# Interface variants against an MmcQ/YjbR family protein

## The target and the starting design

The target is an MmcQ/YjbR family DNA-binding protein from Alphaproteobacteria, and the chain used here may be only one domain of it. Everything said below about structure or binding is computed; none of it has been measured.

Target sequence: MAVEIARVKALIATLPAVSSAPHFHRTAYRTPRKTFATLDEAGNDLNLMFDPDHRDFFCAQVPDAFSPVPGGWGRMGATRCDLAVVDEATLLSALTAAHRLAAPRTRRGPDRRA

The binder is an antibody Fv, a heavy-chain and a light-chain variable domain. Residues are numbered sequentially along each chain, not by an antibody scheme.

Starting design: VH: QVQLQQPGTDLVKPGASVKLSCKASGYFDDYAFIHWVKQRPGQGLEWIGNIMPLSDFINQNEKFKNKATLTVDKSSSTAYMHLSSLTSEDSAVYYCAIVGLRGQYWGQGTTLTVSS VL: DIVMTQSQKFMSTSVGDRVSVTCKASQNVGSLFAWYQQKPGQSPKALIYSASRRYSGVPDRFTGSGSGTDFTLTISDVQSEDLTEYFCEQLYSLPTTFGGGTKLEIK

Folding the sequences together gives this model.
Amino acid sequence: MAVEIARVKALIATLPAVSSAPHFHRTAYRTPRKTFATLDEAGNDLNLMFDPDHRDFFCAQVPDAFSPVPGGWGRMGATRCDLAVVDEATLLSALTAAHRLAAPRTRRGPDRRA
Amino acid sequence: QVQLQQPGTDLVKPGASVKLSCKASGYFDDYAFIHWVKQRPGQGLEWIGNIMPLSDFINQNEKFKNKATLTVDKSSSTAYMHLSSLTSEDSAVYYCAIVGLRGQYWGQGTTLTVSS
Amino acid sequence: DIVMTQSQKFMSTSVGDRVSVTCKASQNVGSLFAWYQQKPGQSPKALIYSASRRYSGVPDRFTGSGSGTDFTLTISDVQSEDLTEYFCEQLYSLPTTFGGGTKLEIK
């Protein structure tokens, strides 16, 4: 299923402490610590600032929608999401993961996941 | 930890349909995918498809698109695979697996026998 | 479909040896590749993801290597419980596909 640009923005708006700024022809979405996603409205794609493990996970689970960004950014984990292919629930999961990776570091109790 | 519970066996007649279940318990990542895999005796593993529990989105092996239908019942934490128009070629062990970022958990498999 | 070829169906080895199981993809799959172990009467157990990354609980003697089309699972200091079957899988494109398996047997 496709996800329209307006829906992408609405999904991002559900995430806490997000700001946006222009980044060349894309819009960068940031936490207070760093950028977690960039959106190309004209190209109908979204880049997610994953680490290599999350890149490989989403690319393996939904290879029609996720692929490594070409070049050095992709080797570091940056992952392209094709908005013409992905569904909203999968996209929200990926955005949430990227946002969590970019969140400000906080002290945590015992592992929030064992 | 995650555990997947599948019925051990199911015996059905040719031409019938069956709904295989895979009940998840325990805790797993926010974004996990449930996979179904077929294994016939003396033959390798064959991927049928996957489904994300929080989504209607399914990736499926084209070979199985008219054979298998994948669903999830979130209220019971149970994944289902419906197999239709059964033949002896469908006799196999069917595994479900839940795949998260750093963990994979497999059910014990259901041995399906299609016999007259 | 991408064909995954494990050219040796059977390999003989001894406890304490080093053995390498190979798998070749019919086209470039990058590092989207996994190794599985399957003991008789049991479900598969995932050993390696992303070609070289060990799942938690997998002993250090299991090492995955390779990228693109040629992949290797190396078992150092083989243990008696390792004398079983190993499958490779590509996760690069749908449908994901498995190799035919390699069974390690005692020499």

The modelled interface centers on a target helix running from D53 to Q61, which offers acidic residues (D53, D56), aromatic ones (F57, F58) and the polar Q61. The heavy chain covers most of it. Its Y31, F33 and L101 pack around F57, while H35, N50 and N59 hydrogen-bond to Q61, the last two through its backbone. CDR-H2 also reaches a second patch, where M52 packs against target A89 and T90 and S55 hydrogen-bonds to D87. The light chain holds the other side: L32 lies against D56 and C59, S50 hydrogen-bonds to D56, R53 forms a salt bridge with D53, and L91 and L94 pack near A60 and P63. This design is the first reference, and each variant is compared with the reference of its moment.

## CDR-L1 and CDR-H2 at the helix edges

Quick pass on heavy-chain S55R with light-chain L32K: the pair is predicted to hurt binding badly, and the reference stays. In the reference, S55 hydrogen-bonds to target D87 and L32 packs on D56 and C59. The variant's own pose is too uncertain to read contacts from. One plausible inference is that lysine gives up leucine's nonpolar contact beside C59, but the two mutations are not separated.

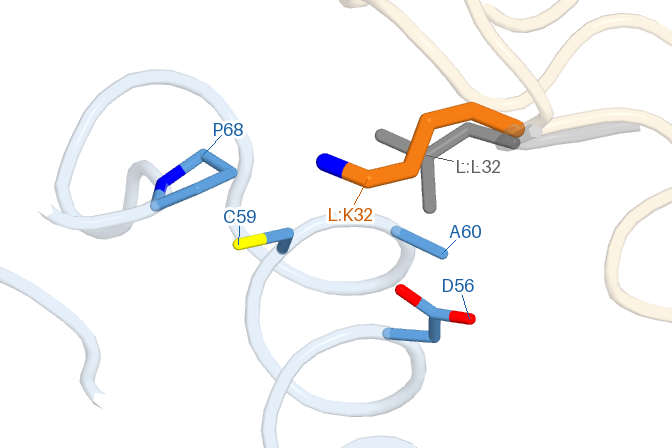
Light-chain L32K laid onto the earlier design's pose, with the old side chain in gray, the new one in orange and target residues D56, C59, A60 and P68 in blue. In every panel, a dashed line is a polar contact in that particular model; only those that persist from model to model count as bonds in the text.

The combination of heavy-chain Y27E and M52L with light-chain S50K is strongly unfavorable for predicted binding, so the reference is kept. Y27 has no steady contact to lose. M52 packs on target A89 and T90, and S50 hydrogen-bonds to D56. Lysine's positive charge might have been expected to suit acidic D56, so simple charge matching does not account for the result. With no reliable pose for the variant, the cause stays open.

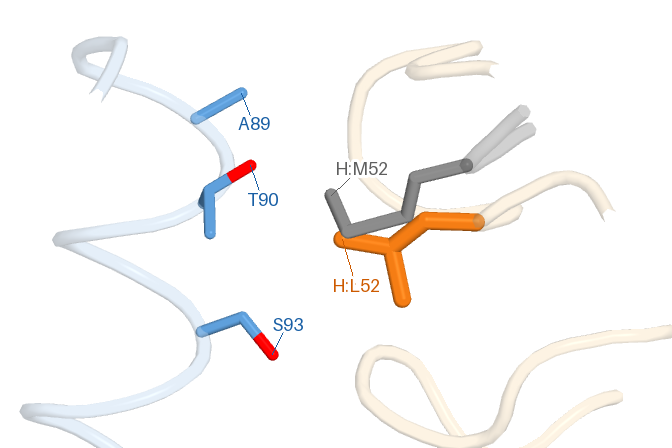
Heavy-chain M52L beside target residues A89, T90 and S93.

Here heavy-chain D29E and light-chain L91V together keep predicted binding about steady, and they are not carried forward. D29 and its replacement both lack a steady target contact. At light-chain position 91, valine packs on target A60 just as leucine does. Both mutations preserve the character of the side chain, acidic in one case and nonpolar in the other, which probably explains the small effect.

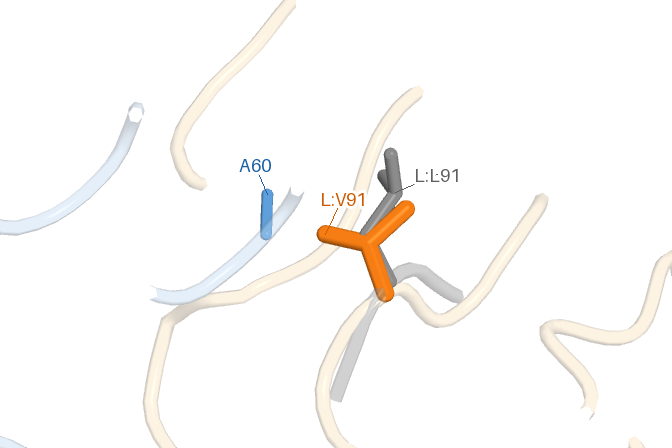
Light-chain L91V beside target residue A60.

## The tips of CDR-H3 and CDR-L3

Quick pass on heavy-chain G100M with light-chain Y92P: the pair seems to help binding, by prediction, and becomes the new reference. The contacts offer little explanation. Position 100 only grazes target F57 before and after, and position 92 only grazes P63. Methionine does put a nonpolar side chain near an aromatic one, but the model shows no firm new packing, and the gain cannot be assigned to either mutation.

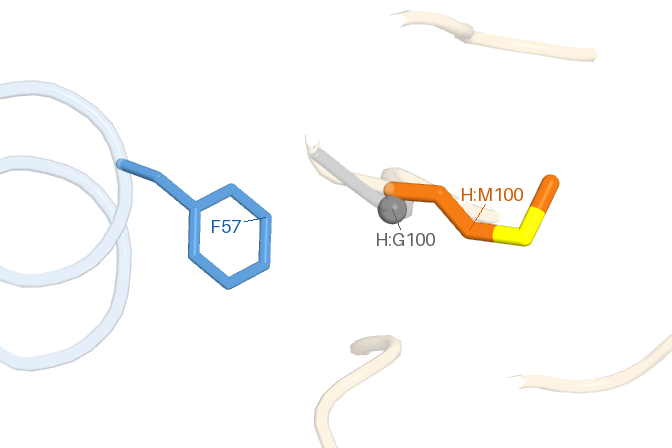
Heavy-chain G100M beside target residue F57.

## CDR-L1 beside D56 and P68

The adjacent light-chain mutations G30R and S31N are favorable for predicted binding, and both enter the reference. Neither original residue has a steady target contact. In the variant, R30 packs on target P68 and N31 hydrogen-bonds to D56. A long side chain and a polar one thus add contacts where the loop had none, a likely reason for the improvement, though the pair was made together and the shares are unknown.

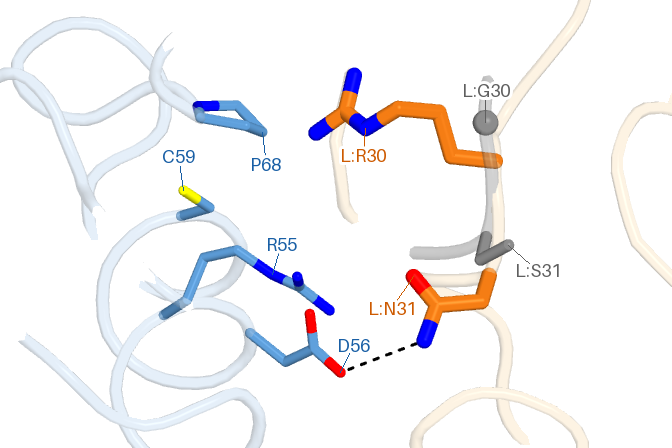
Light-chain G30R and S31N beside target residues R55, D56, C59 and P68.

## CDR-H1 over the aromatic pair

Here heavy-chain Y31K and S55P together lower predicted binding by a large margin, and the reference is unchanged. Y31 hydrogen-bonds to target H54 and packs on F57, F58 and A97. K31 keeps only the A97 contact and lies close to R100, which carries the same positive charge. S55 has only a glancing contact with D87, A89 and T90 in this reference, and P55 has no steady one. The lost aromatic packing and the like charges at position 31 are the likeliest reason, although S55P may contribute.

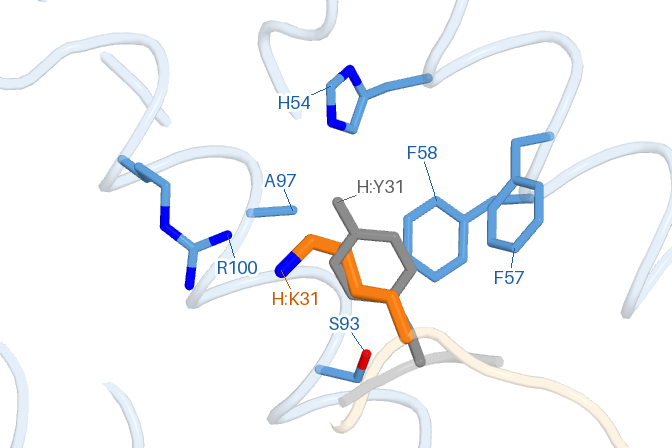
Heavy-chain Y31K beside target residues H54, F57, F58, S93, A97 and R100.

## D53, D56 and their partners

Quick pass on heavy-chain R102S with light-chain L32Y: the pair seems to hurt binding severely, as modelled, and is dropped. R102 forms a salt bridge with target D53 in the reference, whereas S102 has no steady contact. Y32 still packs on D56 and C59, as L32 does. Heavy-chain N50 also loses its hydrogen bond to the backbone of Q61. Losing a charge pair at D53 is a reasonable inference for part of the damage, but L32Y is not cleared by its retained contacts.

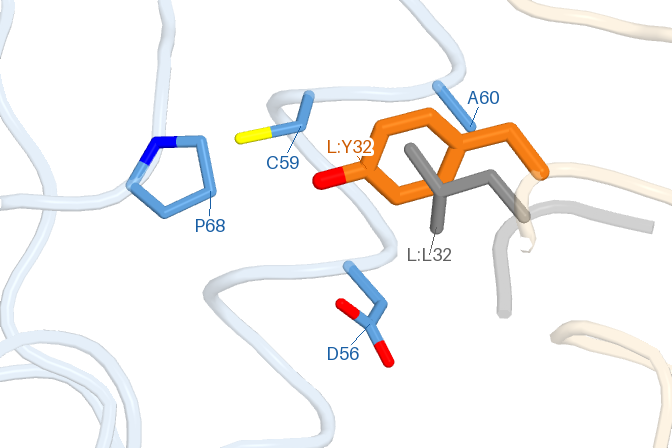
Light-chain L32Y beside target residues D56, C59, A60 and P68.

The combination of heavy-chain D56S with light-chain R30F and S50G is strongly unfavorable for predicted binding, and the reference stands. Heavy-chain D56, not to be confused with the target's D56, touches nothing steadily before or after. The light chain loses more: F30 does not keep arginine's packing on target P68, and G50, with no side chain to offer, loses the hydrogen bond to target D56. Those two losses probably matter, in unknown proportion.

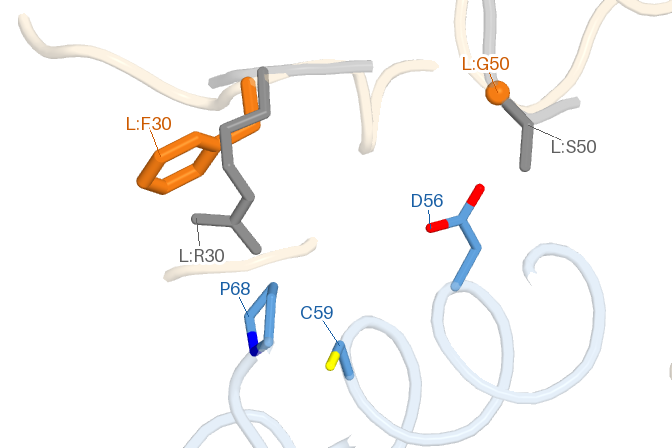
Light-chain R30F and S50G beside target residues D56, C59 and P68.

## The CDR-H3 base and the P63 corner

Here heavy-chain Q104D and light-chain P92N together lower predicted binding, and neither is carried forward. Position 104 has no steady target contact with either residue, and position 92 grazes target P63 with either. The contacts therefore do not explain the loss. An indirect effect of placing a negative charge at position 104 is possible, but nothing in the model establishes it.

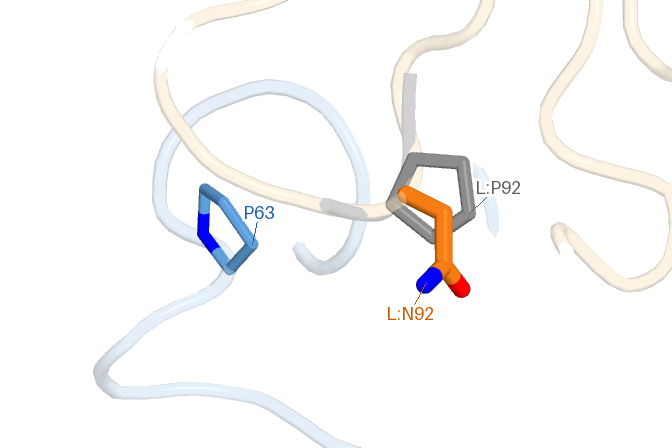
Light-chain P92N beside target residue P63.

## CDR-H2 near D87 and S93

Quick pass on three heavy-chain mutations, L54F, S55R and V99T: together they are predicted to hurt binding, and the reference is retained. R55 actually gains contacts, packing on target A89 and hydrogen-bonding to S93. F54 loses leucine's slight touch on A89, and T99 still packs on Q61. Meanwhile, N50 loses its hydrogen bond to the Q61 backbone. That lost polar contact may outweigh what R55 adds, but the variant does not show which mutation causes it.

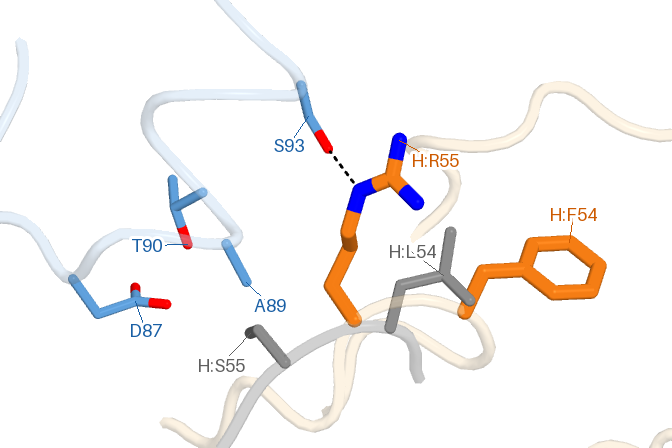
Heavy-chain L54F and S55R beside target residues D87, A89, T90 and S93.

## CDR-H1 and CDR-H3 on the central helix

The combination of heavy-chain Y31L and R102Y with light-chain F33V is favorable for predicted binding and becomes the reference. L31 gives up the hydrogen bond to target H54 and the contact with A97 but still packs on F57 and F58. Y102 replaces the salt bridge to D53 with a hydrogen bond and packing on the same residue. Light-chain position 33 has no steady target contact either way. A nonpolar leucine suits the two phenylalanines, a plausible part of the gain, though no single mutation is isolated.

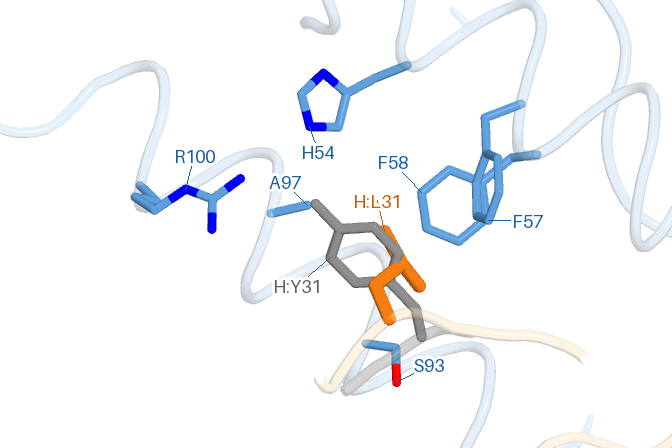
Heavy-chain Y31L beside target residues H54, F57, F58, S93, A97 and R100.

Here heavy-chain N50R, S55R and Y102L together lower predicted binding, and the reference is kept. R50 still hydrogen-bonds to the Q61 backbone and packs on Q61 as well, and R55 again packs on target A89 and hydrogen-bonds to S93. Against this, L102 keeps only a slight touch on D53, and N59 loses its hydrogen bond to the Q61 backbone. Leucine cannot replace tyrosine's side-chain hydrogen bond, so the loss at D53 is one likely contributor.

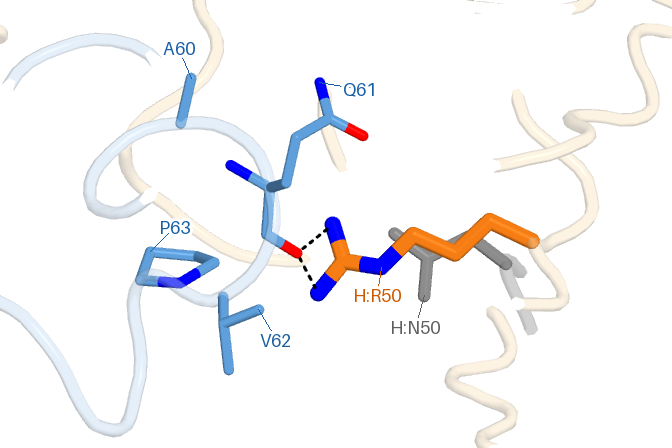
Heavy-chain N50R beside target residues A60, Q61, V62 and P63.

## CDR-H2 on the T90 and S93 patch

Quick pass on heavy-chain M52F with light-chain P92N and T96N: the set seems to help binding, by prediction, and is carried forward. M52 packs on target T90 in the reference; F52 packs on both T90 and S93. Heavy-chain F57 also gains packing on M1. N92 still only grazes P63, and position 96 has no steady contact before or after. The broader reach of the phenylalanine ring is the clearest candidate for the gain, without being proven.

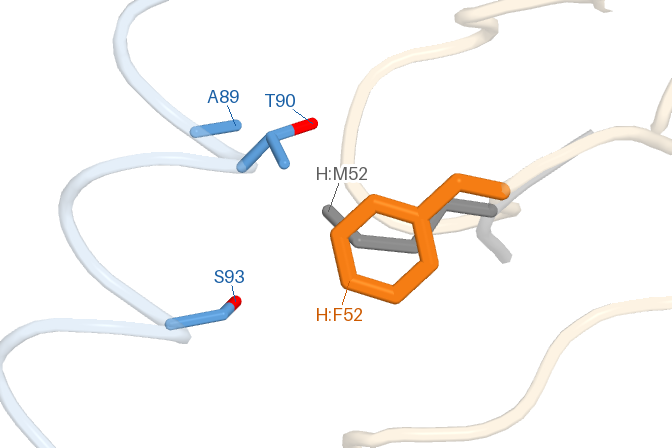
Heavy-chain M52F beside target residues A89, T90 and S93.

## F33 and its surroundings

The pairing of heavy-chain F33H with light-chain L91M is unfavorable for predicted binding, and the reference remains. F33 packs on target F57, Q61 and V62; H33 keeps the first two but loses V62. M91 packs on A60, as L91 does. The more polar histidine is probably a poorer match for nonpolar V62, though L91M is not tested apart from it.

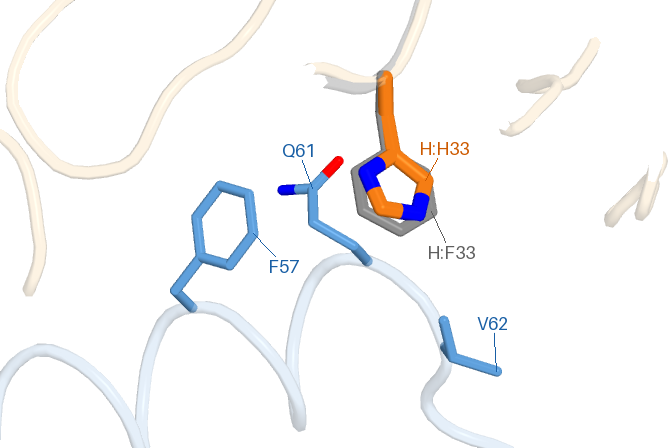
Heavy-chain F33H beside target residues F57, Q61 and V62.

Here heavy-chain H35N and F52Y with light-chain R30Y together lower predicted binding, and none is retained. N35 keeps the hydrogen bond to target Q61, Y52 keeps its packing and adds a hydrogen bond to S93, and N50 gains one to Q61. The visible loss is on the light chain, where Y30 no longer packs on P68. That may contribute, but the added hydrogen bonds clearly do not guarantee a better prediction.

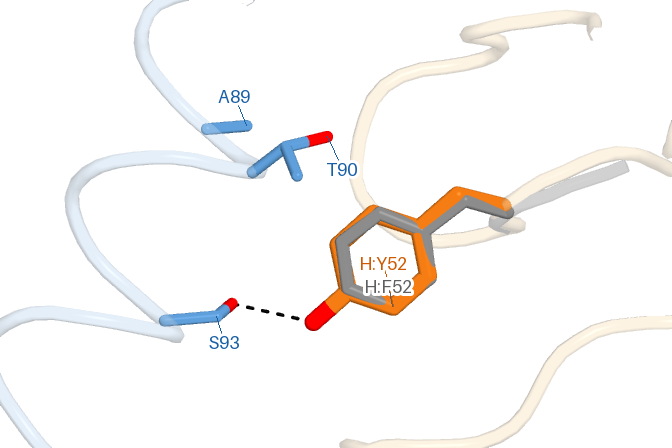
Heavy-chain F52Y beside target residues A89, T90 and S93.

Quick pass on heavy-chain F33N with light-chain S50H and N92W: the set is predicted to hurt binding badly, and the reference is unchanged. F33 packs on target F57, Q61 and V62, S50 hydrogen-bonds to D56, and N92 grazes P63. The variant yields no trustworthy pose. Replacing an aromatic side chain with a small polar one beside F57 and V62 is a likely source of harm, but S50H and N92W could also share it.

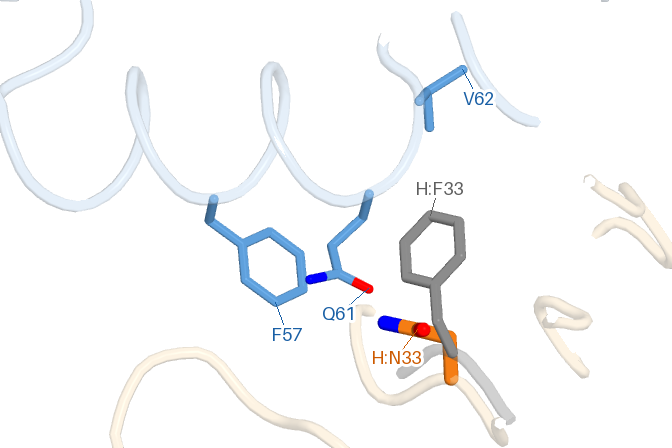
Heavy-chain F33N beside target residues F57, Q61 and V62.

## The resulting interface and what the target favors

The best design overall is the reference set by M52F, P92N and T96N, and it is predicted to be far better than the starting design. It carries heavy-chain Y31L, M52F, G100M and R102Y, and light-chain G30R, S31N, F33V, Y92N and T96N.

Final design: VH: QVQLQQPGTDLVKPGASVKLSCKASGYFDDLAFIHWVKQRPGQGLEWIGNIFPLSDFINQNEKFKNKATLTVDKSSSTAYMHLSSLTSEDSAVYYCAIVMLYGQYWGQGTTLTVSS VL: DIVMTQSQKFMSTSVGDRVSVTCKASQNVRNLVAWYQQKPGQSPKALIYSASRRYSGVPDRFTGSGSGTDFTLTISDVQSEDLTEYFCEQLNSLPNTFGGGTKLEIK

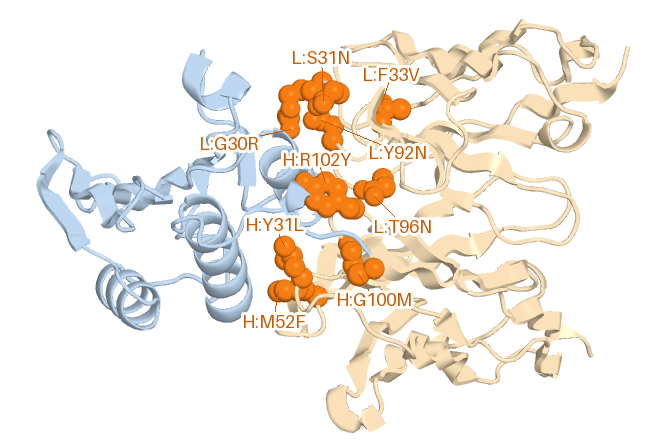
The whole final complex, with the target in pale blue, the binder in pale orange and the side chains that differ from the start as orange spheres.

The predictions favor a nonpolar heavy-chain surface over target F57 and F58. At position 33, phenylalanine is the residue to keep, since both variants with a polar replacement do worse. At position 31, leucine appears in an improved design and lysine, near R100, in a much poorer one. At position 52, phenylalanine is preferred over the methionine, leucine and tyrosine tried, always in company with other mutations.

Around this core, polar contacts need care. Heavy-chain H35, N50 and N59 are worth keeping for their hydrogen bonds to Q61. Position 102 should engage D53: arginine and then tyrosine serve in successive references, while serine and leucine accompany losses. Serine is the safest choice at position 55, because arginine and proline appear only in poorer variants, even where arginine gains contacts.

On the light chain, the predictions favor R30 against P68, N31 and S50 against D56, and L32 against D56 and C59. Phenylalanine and tyrosine at position 30 both lose the P68 contact, and every replacement tried at position 32 or 50 falls in a much poorer variant, though never alone. Position 91 tolerates valine beside A60 with little change. Position 92 gives no firm rule, since P92N occurs in both a poorer and a better variant. R53 and L94 were never varied, so their modelled contacts with D53 and P63 are reasons to keep them, not tested requirements.